# Editing a nanobody against a DUF3783 protein

The target was a DUF3783 domain-containing protein from Amedibacterium intestinale, possibly a single domain of it. Its site combined a strand, the adjoining loop and helices bearing both hydrophobic and charged side chains. All structures and outcomes here came from computation, not experiment.

Target sequence: MKHVLIYLGDETHKKEILEKICSELNLPHTFLDDEALNQSIGYLFQINGYHKKSSKESYHMSQDLMIFKEVEDEDILKLNNAIKENGIVMERKAMLTIHNQKWSLKDLLSEIIEEHAYFKNREELKEYLIQASHFKKDAYPFLIWKAFETSYQKAYITYTEEKDPDKLAKNLEDFKKILSNMKK

Starting nanobody: QVQLVESGGGSVQAGGSLRLSCVASGDTFSIRAMGWFRQAPGKEREGVAALRARSGIIYYADSVKGRFTVSLDNAKNTVYLQMNSLKPEDTALYYCAAGEPSFFGGLEESNYAYWGQGTQVTVSA

The two are predicted to dock like this:
Amino acid sequence: MKHVLIYLGDETHKKEILEKICSELNLPHTFLDDEALNQSIGYLFQINGYHKKSSKESYHMSQDLMIFKEVEDEDILKLNNAIKENGIVMERKAMLTIHNQKWSLKDLLSEIIEEHAYFKNREELKEYLIQASHFKKDAYPFLIWKAFETSYQKAYITYTEEKDPDKLAKNLEDFKKILSNMKK
Amino acid sequence: QVQLVESGGGSVQAGGSLRLSCVASGDTFSIRAMGWFRQAPGKEREGVAALRARSGIIYYADSVKGRFTVSLDNAKNTVYLQMNSLKPEDTALYYCAAGEPSFFGGLEESNYAYWGQGTQVTVSA
């Protein structure tokens, strides 16, 4: 049976618009609260064999997420188009899989956030590399230029080869620090 | 090795719809993501939509949000691209792509190891 799970985090202003859209499209849907963050995706979709977990910890996450179970392509297209036409953005989307049924909502949303952050950091690093490619050696003191040249090479290798999100973020910050010291 | 075969391309008028299919065969257990890329004449190839097979995470390019949807049929090892409200700027050769286990997602071409031959989509004004 088709169903859409919606966690809004801090984006609670979207609730009325999304309720109207889903209702007009006859899309079965559930808005999830923070208690859902501890529950498996399988439990939240009421799949046989998944049970509610008790938890002593309270969580909150800022970001929104939509998860689709057995929703046809036509319905997804109508939903995505209606969201765009109403001037709201729902960036994080996932489909139910046999694998993610076991994941908690928190873990799924954390995975998406971490992945998006990696790509955001990688794009930022690219922008700084482009900016830095225009620096001229003879415009800077020798020692400043030598430190920059070493850092630029490391930043370039990081952009092309680094797959570890933490190392990418660290190397980005190191490069930005060097760039902030580029004084003629 | 993984082989990818696209189908469903063709010519349509602006505002029309097409549905692309891509069937994966060979060592399909190793596939962690599948997606669609396109290359218009004289342009770089760009990501259109992708889906990670295990986490279910979905990616769309901004230019196609609300008009295209990607889906995966795990039982058939088939990824689909439903394209609605087509525009002349959607004219391109559309490629299916698949990523290896170390792939970390997204619409970046370099994360995809296996590629189909492409299927042409032509949208007339």

Numbering is sequential along each chain and follows no antibody scheme.

In the starting model, binder Gly56 and Ile58, in the CDR2 loop, formed backbone hydrogen bonds with target Met95 and Lys93. The binder's framework lay against target Asp73 and Leu77, while its CDR3 loop reached target Phe119 and Arg122. Each design was compared with the reference, meaning the best design up to that point.

## 1. Phe103Arg and Asn111Asp

Together, Phe103Arg and Asn111Asp in CDR3 were predicted to stabilize the complex. Binder Phe103 had lacked a steady partner, and Asn111 had only grazed target Phe119. Now Arg103 formed salt bridges with target Glu111 and Glu114, and Asp111 with target Arg122 and Lys163, although binder Glu108 lost its bridge to Arg122. Matching the local charges probably helped, but neither edit was tested alone. Both were carried forward.

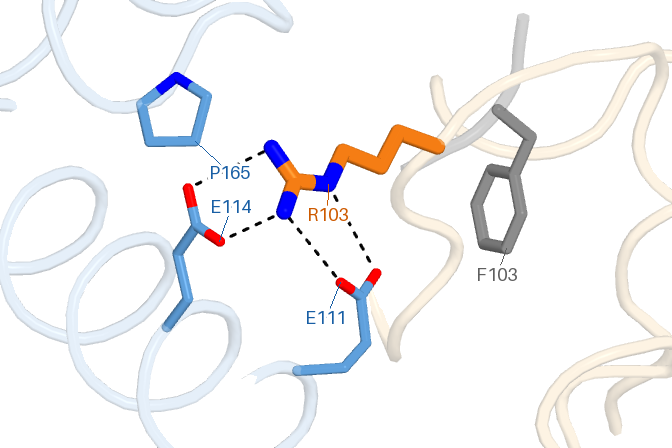
Phe103Arg beside target Glu111 and Glu114, with the old side chain gray, the new one orange and target residues blue. Dashes in these pictures mark polar contacts in a single prediction; the discussion ignores those that don't recur across predictions.

## 2. Gly56Lys, Ile58Val and Gly105Val

Combining Gly56Lys and Ile58Val in CDR2 with Gly105Val in CDR3 was predicted to destabilize the complex greatly. In the reference, Gly56 and Ile58 had paired with the target strand, while Gly105 had brushed target Phe119. The variant could not be placed reliably, so its contacts were unknown and disrupted pairing was only a possible cause. The edits were dropped.

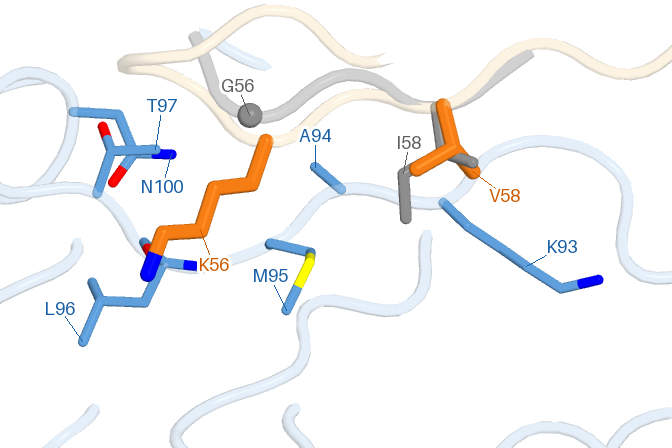
Ile58Val and Gly56Lys, overlaid on the reference pose near target Lys93, Ala94 and Met95.

## 3. Gly56Arg and Tyr59Asn

A large destabilization was predicted for the CDR2 edits Gly56Arg and Tyr59Asn, and the reference stood. Binder Tyr59 had hydrogen-bonded to target Glu115 and rested against Phe119. No dependable model emerged for the variant. As in design 2, a long side chain had replaced Gly56, casting suspicion on that position without isolating it.

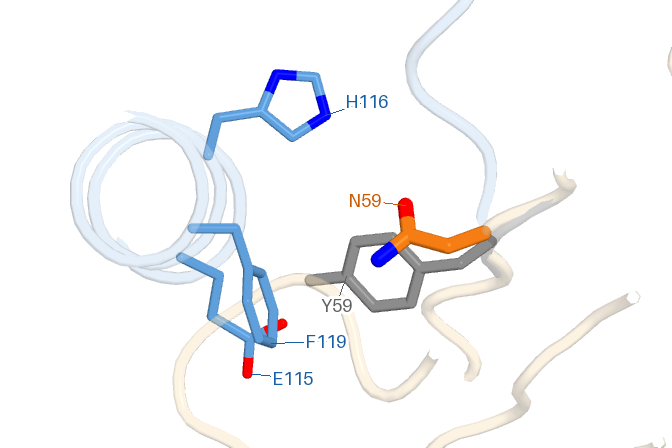
Tyr59Asn, overlaid on the reference pose near target Glu115, His116 and Phe119.

## 4. Ile58Met

Ile58Met in CDR2 was predicted to stabilize the complex greatly. Methionine kept the backbone bond to target Lys93 and the contact with Ala94, and reached Phe68 in place of Met95. Its longer, unbranched side chain probably fitted this hydrophobic patch better. Elsewhere, binder Tyr59 met target His116, and binder Glu108 formed a salt bridge with target Lys126. This design became the reference.

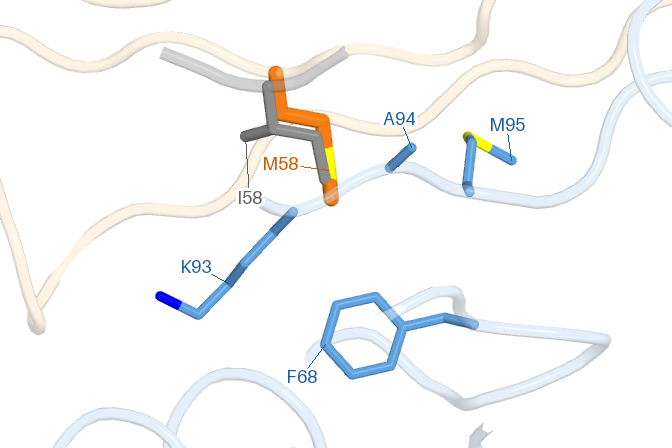
Ile58Met with target Phe68, Lys93, Ala94 and Met95.

## 5. Ser55Thr, Ile57Leu and Ser110Arg

The prediction for Ser55Thr, Ile57Leu and Ser110Arg was a more stable complex, and all were kept. In CDR2, Thr55 retained serine's contacts with target Asn100 and Trp103, added packing against Leu108, Glu111 and Ile112, and hydrogen-bonded to Glu115. Threonine offers both a methyl and a hydroxyl, which plausibly suited this mixed surface. Binder Leu57 stayed on target Ile112 but exchanged Glu111 for Glu115 and His116.

In CDR3, Ser110 had hardly reached target Thr160. Arginine bonded to the backbone of target Tyr159 and Thr160, though it approached the like charges of Arg122 and Lys163.

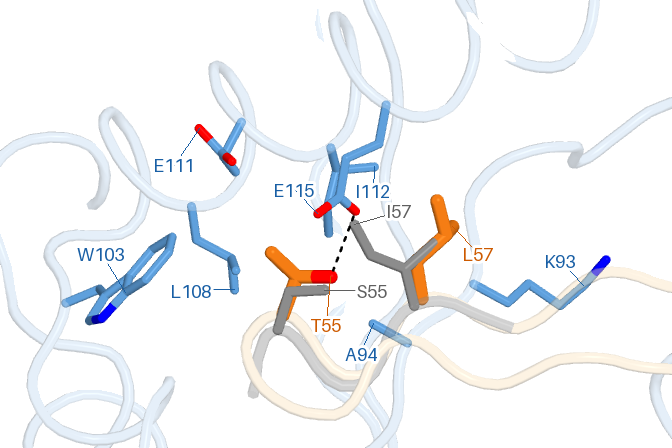
Ser55Thr and Ile57Leu with target Trp103, Leu108, Ile112 and Glu115.

## 6. Arg54Lys and Ser102Ala

Arg54Lys in CDR2 and Ser102Ala in CDR3 were predicted to destabilize the complex and were discarded. Arg54 had lain against target His99 and made a backbone hydrogen bond to Thr97, whereas lysine turned to target Trp103 and Glu111. Binder position 102 only skimmed target Lys163 in either form. Lysine's new salt bridge apparently did not offset the contacts lost here and elsewhere.

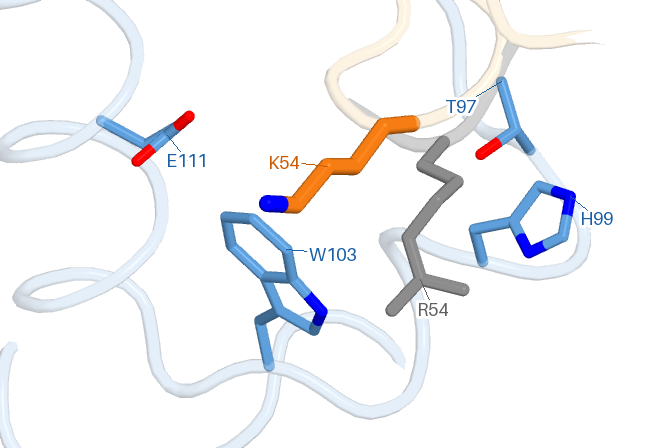
Arg54Lys with target Thr97, His99, Trp103 and Glu111.

## 7. Leu107Phe

With Leu107Phe in CDR3, predicted stability fell. Leucine had touched target Phe119, but phenylalanine found no lasting partner, and binder Arg54 lost its hold on target Thr97 and His99. The rigid ring may have fitted poorly and shifted the binder. Leu107 was retained.

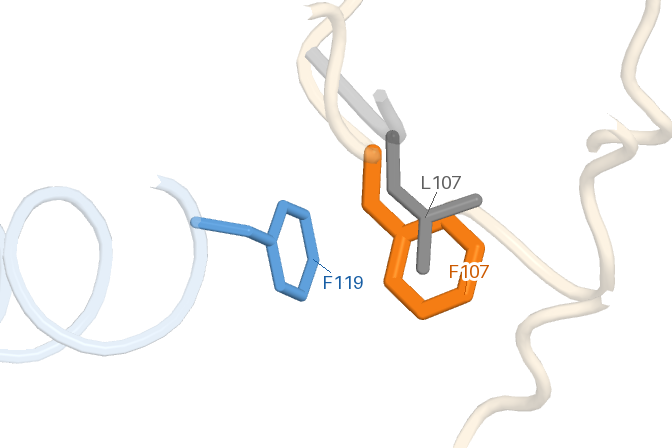
Leu107Phe beside target Phe119.

## 8. Leu57Glu

Leu57Glu in CDR2 was predicted to destabilize the complex severely. Glutamate still contacted target Ile112 and His116, even hydrogen-bonding to the latter, but put a negative charge beside Glu115, where leucine had packed. Binder Thr55 also lost its contacts with target Ile112 and Glu115. Charge repulsion was a likely cause, and the reference was unchanged.

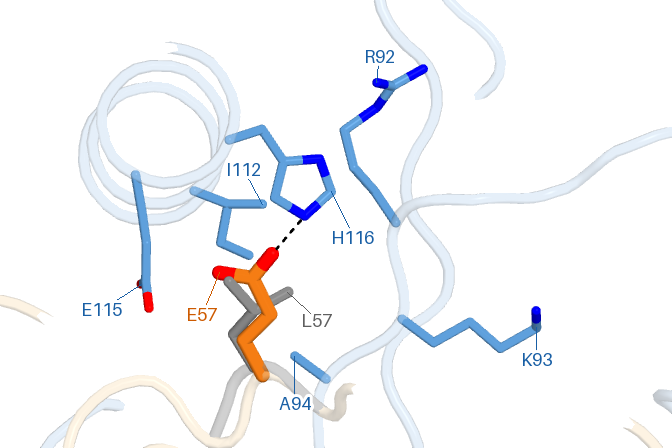
Leu57Glu with target Ile112, Glu115 and His116.

## 9. Gly56Trp

On its own, Gly56Trp in CDR2 brought a large predicted destabilization and was rejected. Glycine had bonded to the backbone of target Met95, while the variant yielded no trustworthy pose. Together with the lysine and arginine designs, this suggested that the close approach of the backbones left little room for a side chain, or required a conformation that glycine adopts most easily.

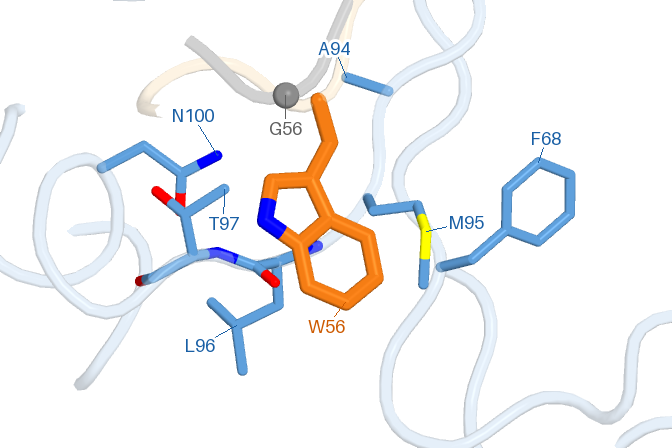
Gly56Trp, overlaid on the reference pose near target Met95, Leu96 and Thr97.

## 10. Arg110Ser

The CDR3 reversion Arg110Ser left predicted stability about the same. Serine gave up the hydrogen bonds to target Tyr159 and Thr160 and made only faint contact with Arg122. It also removed a positive charge from a positive neighborhood, so the effects may have cancelled. The gain in design 5 therefore probably came from its CDR2 edits. The reference kept Arg110.

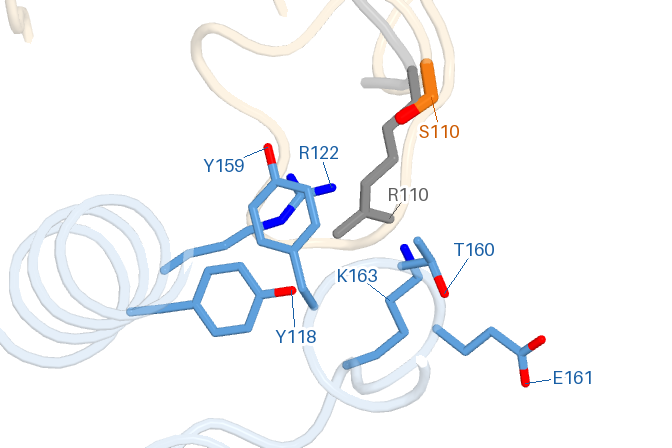
Arg110Ser with target Arg122, Tyr159, Thr160 and Lys163.

## 11. Arg52Ile, Ala53Thr and Thr55Leu

The CDR2 edits Arg52Ile, Ala53Thr and Thr55Leu were predicted to destabilize the complex. Ile52 lost arginine's salt bridge to target Glu115, and Leu55 lost threonine's hydrogen bond to that residue and its contact with Trp103. Binder Thr53 gained a backbone bond to target Thr97, which alanine had only brushed. Removing polar partners of Glu115 may have been costly, even though binder Arg54 left the target loop to pair with it. None of the edits was kept.

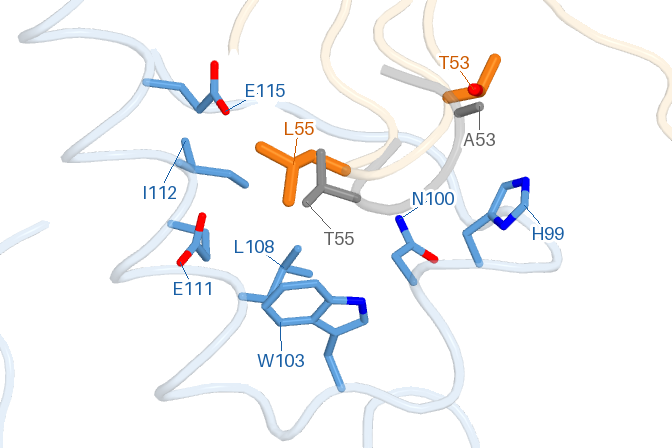
Thr55Leu and Ala53Thr with target His99, Asn100, Trp103 and Glu115.

## 12. Glu108Pro

Destabilization was predicted for Glu108Pro in CDR3, so the reference stood. Glutamate had formed a salt bridge with target Lys126 and a hydrogen bond with Tyr159, despite lying near Glu123. Proline made neither and merely skirted target Arg122 and Thr160. The missing polar contacts probably mattered, and proline's constrained backbone may also have altered the loop.

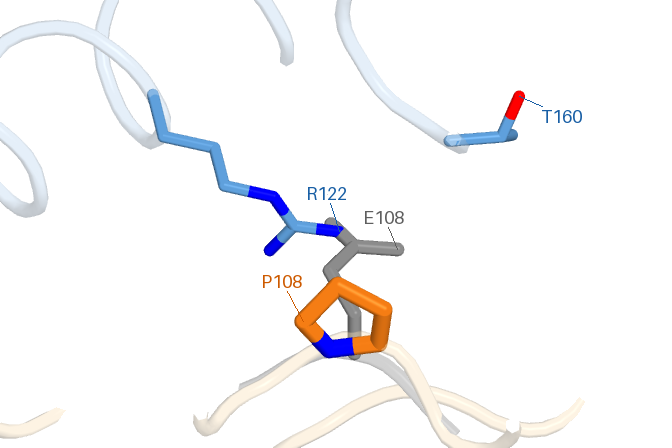
Glu108Pro with target Arg122 and Thr160.

## 13. Arg54Lys, Gly56Gln and Leu57Val

Arg54Lys, Gly56Gln and Leu57Val, all in CDR2, were predicted to destabilize the complex greatly and were set aside. The original residues had contacted the target's loop, strand and helix, respectively. The new arrangement was too uncertain to interpret, although the outcome matched that of every earlier design replacing Gly56.

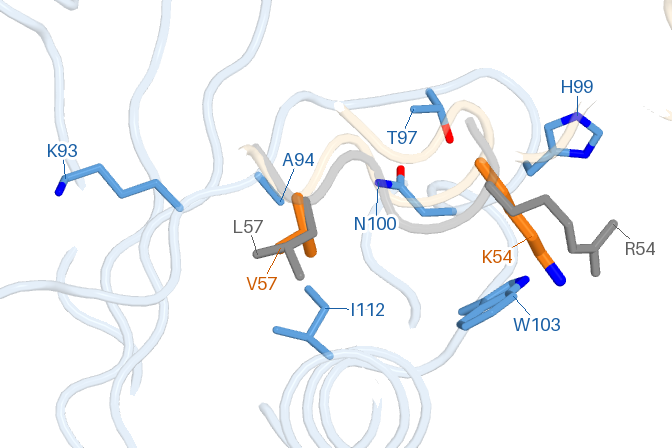
Arg54Lys and Leu57Val, overlaid on the reference pose near target Thr97, His99 and Ile112.

## 14. Ala53Ile and Tyr59Met

Ala53Ile and Tyr59Met in CDR2 were predicted to stabilize the complex, giving a new reference. Their own contacts did not explain why: Ile53, like alanine, scarcely met target Thr97 and His99, and Met59, like tyrosine, lay against target Phe119. Elsewhere, binder Arg52 gained contact with Phe119, while binder Leu107 lost it.

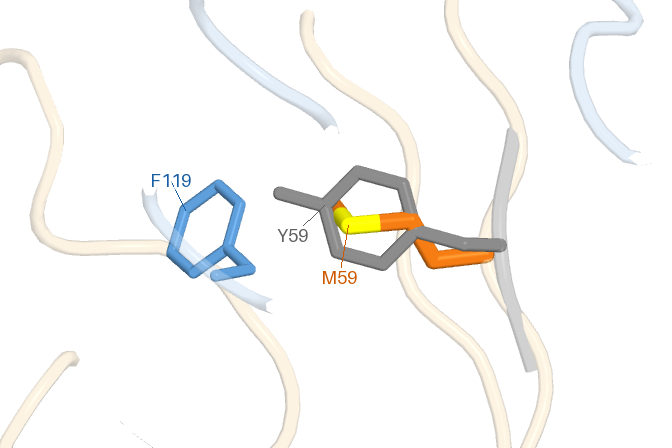
Tyr59Met beside target Phe119.

## 15. Arg52Ile, Arg54Gln and Phe104Tyr

Arg52Ile and Arg54Gln in CDR2, with Phe104Tyr in CDR3, were predicted to be roughly neutral. Ile52 lost the salt bridge to target Glu115, and Gln54 lost hydrogen bonds to target Thr97 and His99. Whereas Phe104 had made only marginal contact, Tyr104 hydrogen-bonded to target Glu114 and settled against Glu115, Tyr118 and Pro165. Gains and losses may have balanced, and the edits were not adopted.

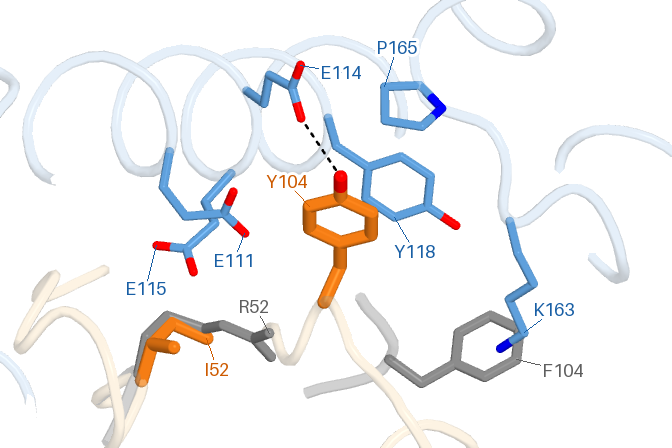
Phe104Tyr and Arg52Ile with target Glu114, Glu115, Tyr118 and Pro165.

## 16. Phe104Leu and Arg110Lys

Predicted stability was essentially unchanged by Phe104Leu and Arg110Lys in CDR3. Leu104 rested against target Tyr118 and Lys163, where phenylalanine had engaged little. Lys110 kept arginine's contact with target Thr160 but lost Tyr159. Both positions appeared tolerant of these substitutions, and the reference stayed.

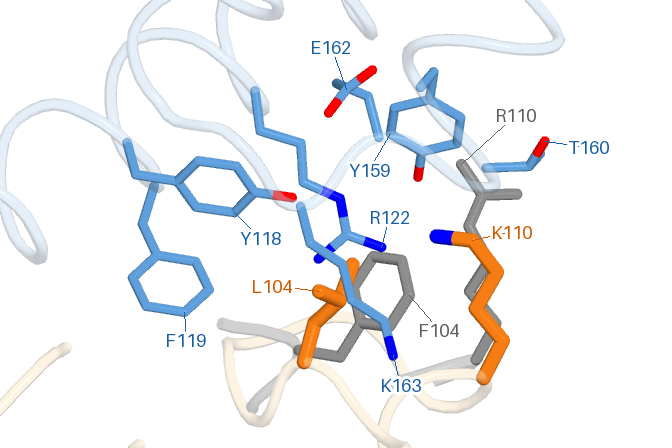
Phe104Leu and Arg110Lys with target Tyr118, Tyr159, Thr160 and Lys163.

## What this target wants from a binder

Design 14 was the best overall, with a confidently modelled interface and a complex predicted to be far more stable than the starting one. It carried Ala53Ile, Ser55Thr, Ile57Leu, Ile58Met, Tyr59Met, Phe103Arg, Ser110Arg and Asn111Asp.

Final sequence: QVQLVESGGGSVQAGGSLRLSCVASGDTFSIRAMGWFRQAPGKEREGVAALRIRTGLMMYADSVKGRFTVSLDNAKNTVYLQMNSLKPEDTALYYCAAGEPSRFGGLEERDYAYWGQGTQVTVSA

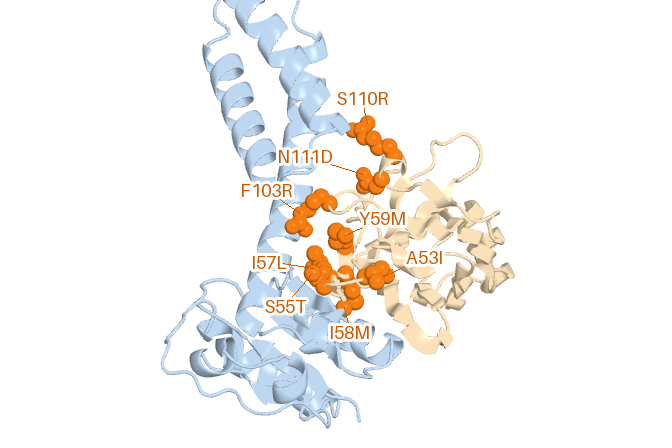
The final complex, with the target pale blue, the binder pale orange and side chains that differ from the start as orange spheres.

The predictions favored an interface centered on CDR2. Against the target strand, they preferred glycine at binder position 56 and flexible, hydrophobic methionine at 58, the only edit to give a gain when tested alone. Toward the target helix around Ile112 and Glu115, they favored small, polar Thr55 with nonpolar Leu57. Hydrophobic Ile53 and Met59 were also favored as a pair. The unedited framework kept its contacts with target Asp73 and Leu77.

In CDR3, the predictions favored complementary charges: Arg103, introduced near target Glu111 and Glu114, together with Asp111 facing target Arg122, and the original Glu108 facing target Lys126. Binder positions 104 and 110 were more permissive.

The models argued most strongly against large side chains at binder position 56 and a negative charge at 57. They also disfavored phenylalanine at 107 and proline at 108.